# Reading a nanobody interface on CheX

The surface covered by this nanobody lies on the chemotaxis protein CheX from Pirellulaceae and is formed by helices and their adjoining loops. It is rich in methionines, whose flexible, nonpolar side chains lie alongside several acidic residues.

Target sequence: MQVEYINPFIRSTLVTFDTMLGCTIKRDKLCMADQVSDKYEISGVIGLSGRAQGSVVVSLSREVAIQGAAAMLMMEPSEFDGLNEDVIDAVGEIANMVAGSAKAELEELNLSISLPNVVLGHPPDIRFPSQVKPIAVTFACPWGPMALKVGFTPVHAMI

Starting nanobody (VHH, 119 residues): QVKLEESGGGLVQAGRSLRLSCAASEHIFNLVSEGWFRQAPGKERESVAVILSFGDKKSYADSVKGRFTISRDNAKKTLYLQMNSLKPEDTAVYYCAARFSSYNGYPSWGQGTQVTVSS

A model of the two together, with the target as the first chain:
């Protein structure tokens, strides 16, 4: 995957947290996906298809997920008892927004995004297509650790 | 500066129904979520029901599941709360709230409408 293809997803993550959750975050580190720590307790997974195939994974620490759900639902974080169904739904919507906004910047790839699959625990060991090595980005978030993993291979046609 | 105004509150006997409405003062753009909250005397405000702007995700307090239904009429820019099988413990001031993507996540709140359920 060319590094430039992750930039729309980075921008979408920044905008989603700012506008949807009221949380200003900053890009921290760009690294290979196998170097991402296991501080994350919940992940939203979106499949990509079209003129590219692959996946997007938004991984959140427990506190980031609860704070994000609280913002979306206009509740206090203390009203949540762990990673309940409301938090799971909120993480899915965050992943959907991240992928959807990034898709809008990649019109030439004619991407379709899947429904989000939300996974509890360690970030899923998702196989990206072919020999694509996924790229990970961590973010400085006031609520705690969070990361984005993206891996896909554009299917290029000369015509 | 969207103003929200609740209506439809009142006094009602237990077991009966009420429908609350929340009207916005102007066209709502960039809506993230909207919902109903309530505050009984001496208690903290609590969430009753919230609907995300996507329209397919709704959250209800356990105490109202199966009895209350949140809905939105996008053409009328109106949020509804249908309250069936009302109980005396549903007595509270009910507030509507909306959160917009154009502001740092702070909701706009209505002034509230009183619902009183008599036994």

Residues are numbered sequentially along each chain, without an antibody numbering scheme. All structures and outcomes here come from computation, and no affinity has been measured.

In the starting model, the binder's CDR1 touches target Met20 and Met72, while CDR2 reaches from target Met72 and Leu73 to Asp86, Asp89, Glu93 and Met97. CDR3 meets target Thr19, Met20, Ala71 and Met74, and binder framework residues Phe37 and Ser47 rest against target Met74 and Met75. Every mutation is in the binder, and each mutant is built from and compared with the running best, initially the starting design.

## CDR1 and its neighboring loops

The first mutant combines Glu34Ile in CDR1 with Phe100Leu in CDR3, and predicted binding is greatly reduced. Beforehand, binder Glu34 only grazes target Met74, and binder Phe100 only grazes target Thr19. The mutant has no reliable placement on the target. Such faint contacts do not explain the loss; one or both residues may help shape the binder itself.

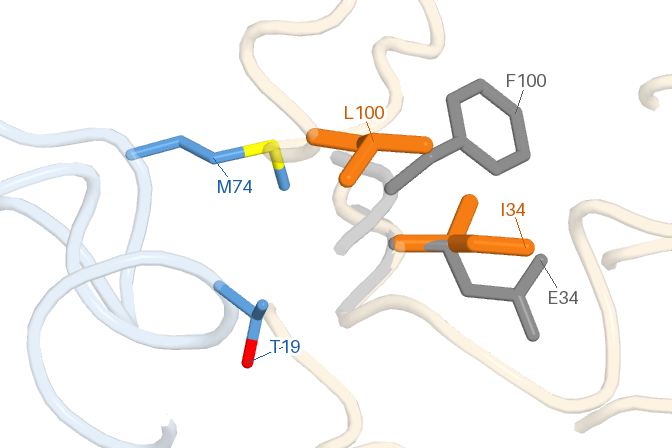
Phe100Leu and Glu34Ile near target Thr19 and Met74, with the mutant laid onto the earlier pose, old side chains in gray, new ones in orange and target residues in blue. Dashes in these pictures mark polar contacts in a single prediction; the text counts only contacts that most of the models share.

Pairing Glu34Ile with Phe54Ala in CDR2 gives weaker predicted binding. Binder Ile34 brushes target Met74 much as glutamate does. The Phe54 ring lies against target Glu93 and Met97, whereas alanine hardly reaches Glu93. Elsewhere, binder Leu52 gains contact with target Asp89, and binder Ser101 loses target Thr19. The missing ring may contribute, but the effects of the two mutations cannot be separated.

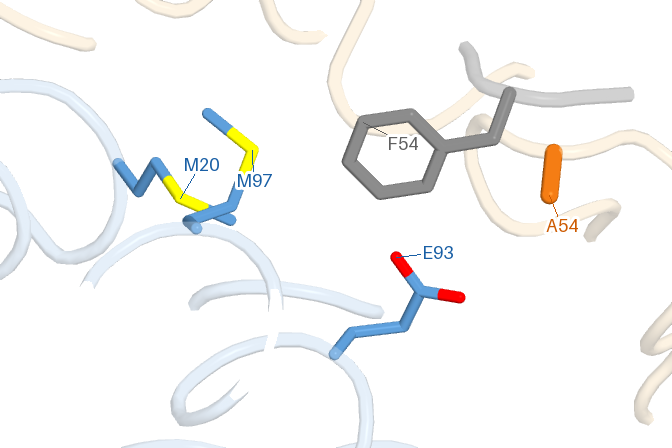
Phe54Ala with target Met20, Glu93 and Met97.

With Val32Asn in CDR1, the binder is predicted to bind much more weakly. Valine sits against target Met20, one nonpolar side chain on another, and with asparagine no dependable complex emerges. Asparagine is similar in size, but its amide needs hydrogen-bond partners, which a methionine surface probably supplies poorly.

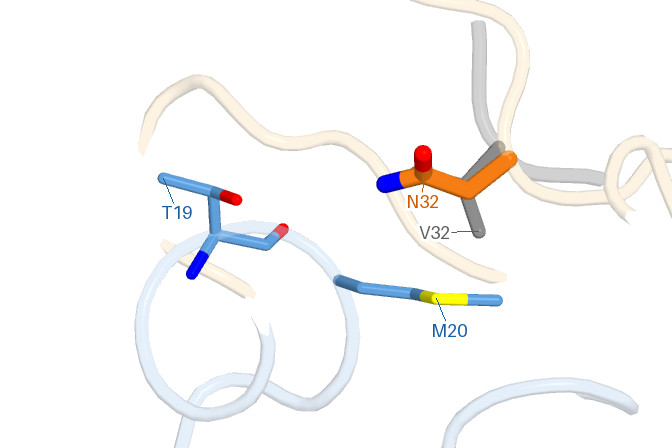
Val32Asn near target Thr19 and Met20, with the mutant laid onto the earlier pose.

## CDR3 and the far end of CDR2

Ser101Tyr in CDR3 is expected to help, and this mutant becomes the running best. Serine contacts target Thr19 alone. Tyrosine keeps that contact and extends to target Met20 and Met97, while binder Tyr103 settles against target Asp18. Aromatic rings pair well with methionine, so the gain plausibly comes from covering nonpolar surface that serine is too short to reach.

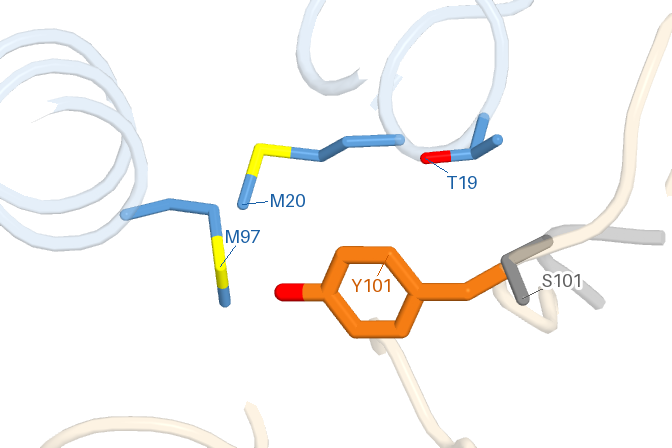
Ser101Tyr with target Thr19, Met20 and Met97.

For Ser59Gly in CDR2 together with Asn104Leu in CDR3, predicted binding is far weaker. In the running best, binder Ser59 hydrogen-bonds to target Asp86, and binder Asn104 skims target Asp18. The mutant docks differently, with Gly59 just touching target Leu73 and Met74, and Leu104 just touching target Val15 and Ser101. Glycine has no hydroxyl to offer the aspartate, although either mutation could drive the shift.

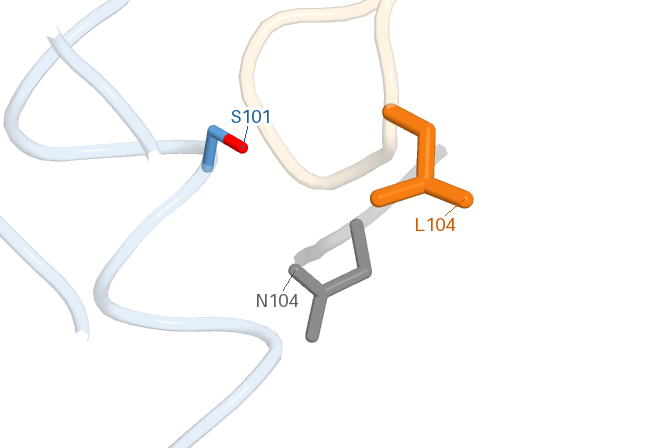
Asn104Leu with target Ser101, the earlier binder laid onto the new pose.

Combining Gly35Leu in CDR1 with Ser59Val is expected to hurt severely. Binder Gly35 lies at the edge of contact with target Met74, and valine cannot reproduce the hydrogen bond from binder Ser59 to target Asp86. The model finds no convincing pose. Crowding by the leucine, loss of the hydroxyl or both could be responsible.

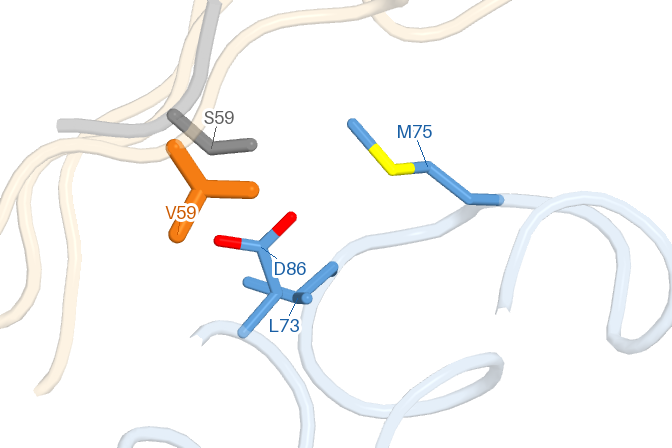
Ser59Val with target Leu73, Met75 and Asp86.

## CDR1 and CDR2 along the target helices

The CDR1 mutation Ser33Leu sharply reduces predicted binding. Serine forms a hydrogen bond to the backbone of target Met72. With leucine the binder adopts another pose, in which position 33 has no consistent contact. Even a methionine-rich surface exposes polar backbone atoms, and a small hydroxyl seems to suit this spot better than a bulky hydrocarbon.

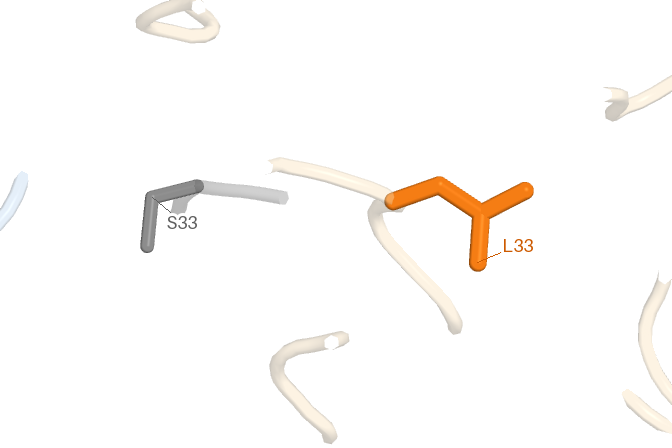
Ser33Leu, with the earlier binder laid onto the new pose and no target residue near enough to draw.

Val32Ala is also predicted to bind far more weakly. Alanine stays nonpolar but lacks the branches with which valine meets target Met20, and the complex can no longer be modelled with confidence. Taken with Val32Asn, this suggests that binder position 32 needs both nonpolar character and enough volume.

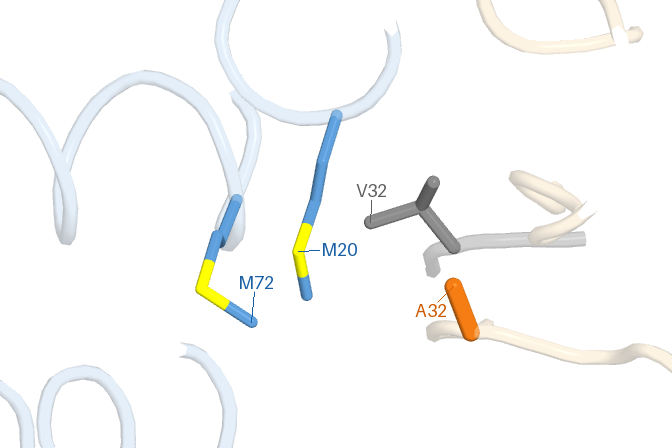
Val32Ala with target Met20 and Met72.

Phe54Asp leaves predicted binding essentially unchanged, so the running best is kept. In that design, binder Phe54 rests on target Glu93 and Asn96. Aspartate gives up this packing and puts a negative charge near Glu93, which would ordinarily be unfavorable. Binder Arg99 gains a hydrogen bond to the backbone of target Ala71 and may compensate, but the contacts do not fully explain the result. The ring appears dispensable here, a reason for caution in blaming Phe54Ala for the earlier double mutant.

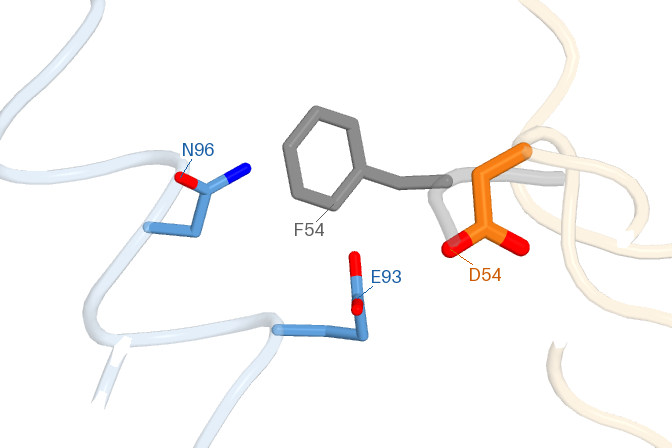
Phe54Asp with target Glu93 and Asn96.

With Gly55Tyr and Ser59Tyr, both in CDR2, predicted binding is reduced. Binder position 55 goes from a glancing contact with target Glu93 to packing against it. Binder Tyr59 leans on target Met75 and Asp86, but the serine's hydrogen bond to Asp86 is gone. New hydrogen bonds link binder Ser47 to target Glu79 and binder Arg99 to the backbone of target Ala71. Added contacts therefore need not improve a prediction. The lost serine bond is a possible cause, though neither tyrosine is tested alone.

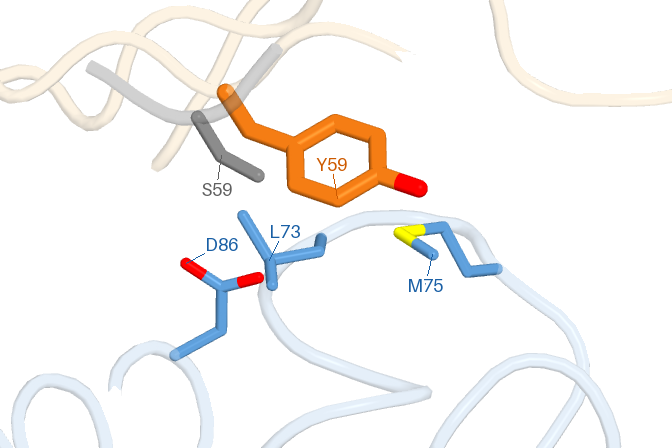
Ser59Tyr with target Leu73, Met75 and Asp86.

## The loops around target Met72 to Met74

Glu34Asp in CDR1 with Tyr103Leu in CDR3 is expected to hurt a great deal. Before the change, binder Glu34 is marginally in contact with target Met74, and binder Tyr103 covers target Asp18 and Thr19. The binder moves to a different pose, where Asp34 has no lasting partner and Leu103 merely brushes target Ala104. Losing the broad tyrosine ring may unseat CDR3, but shortening residue 34 could matter as well.

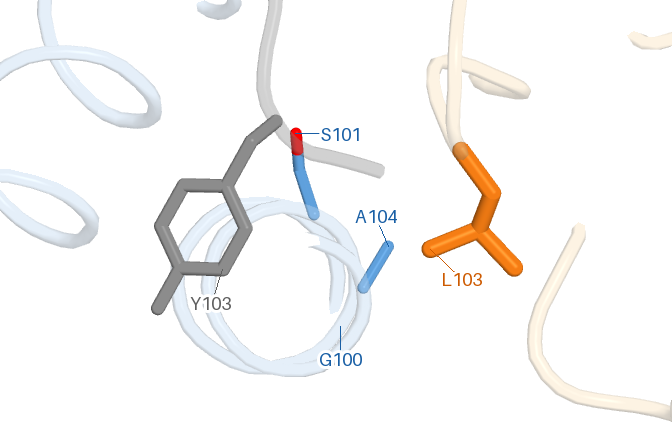
Tyr103Leu with target Gly100, Ser101 and Ala104, the earlier binder laid onto the new pose.

Predicted binding is much weaker for Pro107Trp in CDR3. Proline lies against target Met74, as do binder Phe37, Ala97 and Arg99. The tryptophan mutant yields no trustworthy pose. Its large ring system probably overfills the space around the methionine, and removing proline may also loosen the loop.

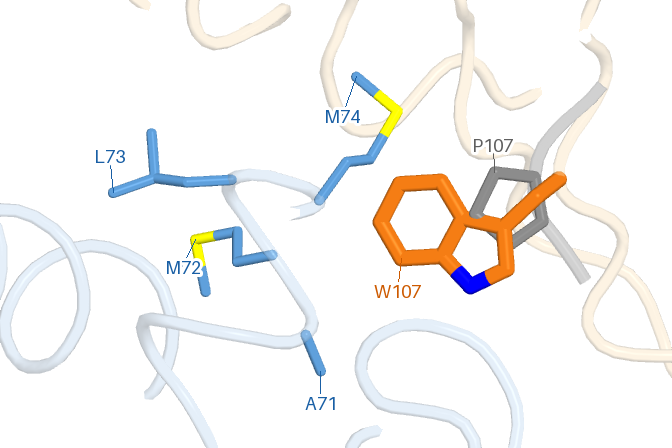
Pro107Trp near target Ala71, Met72, Leu73 and Met74, with the mutant laid onto the earlier pose.

Ser33Asn in CDR1 brings a large drop in predicted binding. Asparagine can form hydrogen bonds, yet when it replaces the serine that bonds to the backbone of target Met72, the binder has no well-defined placement. Since leucine also fares badly, polarity alone seems insufficient, and the short reach of serine probably matters.

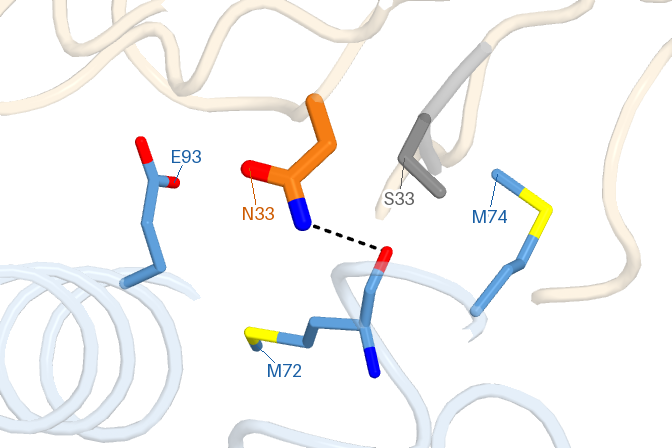
Ser33Asn with target Met72, Met74 and Glu93.

The CDR2 mutant Leu52Thr is predicted to bind much more weakly. Leucine spans target Met72, Leu73 and Asp89, while threonine retains only a faint contact with Leu73. The shorter, more polar side chain likely leaves this largely hydrophobic spot underfilled.

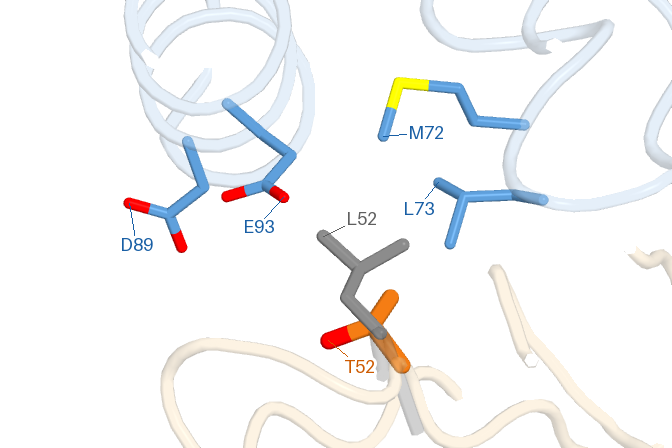
Leu52Thr with target Met72, Leu73, Asp89 and Glu93.

## The CDR2 turn and the base of CDR3

With Ser53Ile in CDR2, predicted binding is improved, and the mutation joins Ser101Tyr in the running best. Serine has no steady target contact, and isoleucine only grazes target Glu93. The larger changes are elsewhere: binder Val32 now meets target Met72, binder Leu52 meets target Ala90, and the backbone of binder Gly55 hydrogen-bonds to Glu93. The branched side chain may act indirectly, holding the loop in a shape that seats its neighbors better.

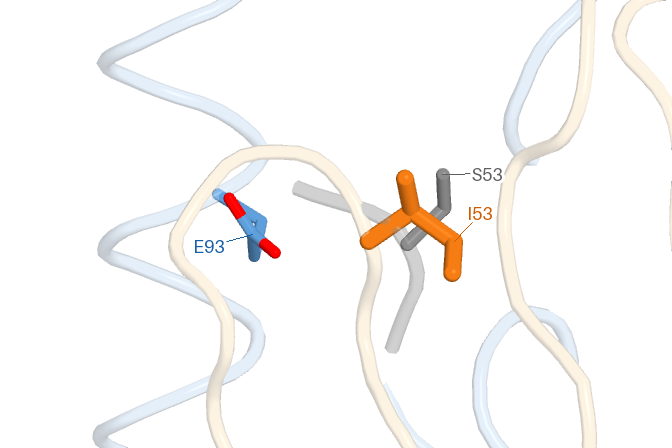
Ser53Ile with target Glu93.

Phe54Met together with Gly55Leu gives stronger predicted binding, and both are carried into the running best. Binder Met54 does what Phe54 does just before the change, lying against target Asn96 and Met97 while its backbone hydrogen-bonds to target Glu93. Binder Leu55 keeps the glycine's backbone bond to Glu93 and adds packing against target Glu93, Asn96 and Pro116. That extra coverage is a plausible source of the gain, but no mutant separates the two mutations.

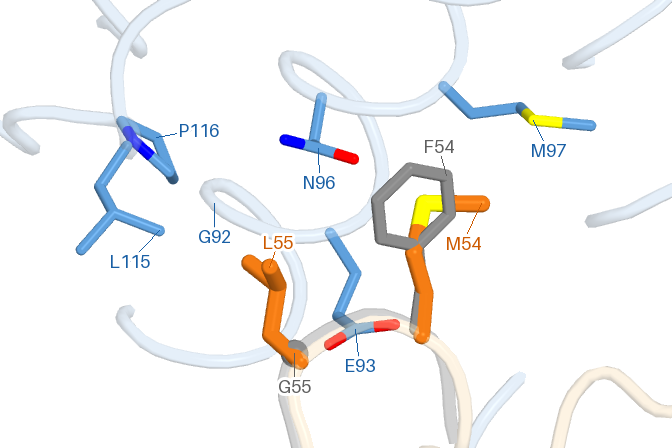
Phe54Met and Gly55Leu with target Gly92, Glu93, Asn96, Met97, Leu115 and Pro116.

Ala97Leu, at the base of CDR3, greatly weakens predicted binding. The small methyl group of binder Ala97 already touches target Met74, and with leucine no credible pose is found. As with Pro107Trp, added bulk probably takes up room that the methionine needs.

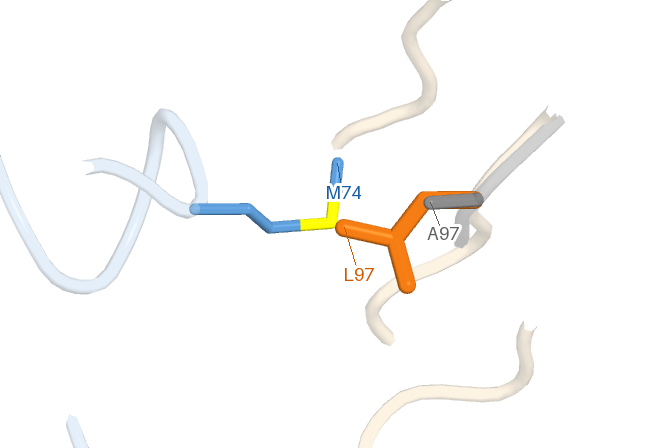
Ala97Leu near target Met74, with the mutant laid onto the earlier pose.

## The interface as a whole

The overall best design carries Ser53Ile, Phe54Met, Gly55Leu and Ser101Tyr. It has a confidently modelled interface and is predicted to bind far more tightly than the starting design.

Final sequence: QVKLEESGGGLVQAGRSLRLSCAASEHIFNLVSEGWFRQAPGKERESVAVILIMLDKKSYADSVKGRFTISRDNAKKTLYLQMNSLKPEDTAVYYCAARFYSYNGYPSWGQGTQVTVSS

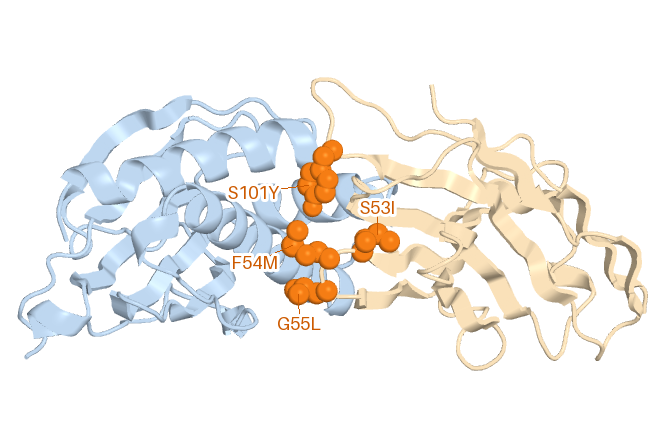
The final complex, with the target in pale blue, the binder in pale orange and the side chains that differ from the start as orange spheres.

The predictions favor keeping a closely fitted core. Binder position 32 suits a compact, branched nonpolar side chain against target Met20 and Met72, position 33 a small hydroxyl for the Met72 backbone, and position 52 a leucine across target Met72 and Leu73. Target Met74 is best surrounded by the compact Ala97 and Pro107 of the binder, alongside Phe37 and Arg99, which are never varied. Keeping binder Ser59 opposite target Asp86 and binder Tyr103 over target Asp18 and Thr19 also looks prudent, although that evidence comes only from double mutants.

Around this core, the predictions favor an aromatic ring at binder position 101, reaching target Thr19, Met20 and Met97, and isoleucine at 53. They also favor methionine and leucine together at 54 and 55, with side chains spread over target Asn96, Met97 and Pro116 and backbones bonded to Glu93, though 54 tolerates quite different chemistry. The changes they disfavor are shrinking the side chains at binder positions 32 and 52 or making them polar, enlarging Ser33, and adding bulk beside target Met74.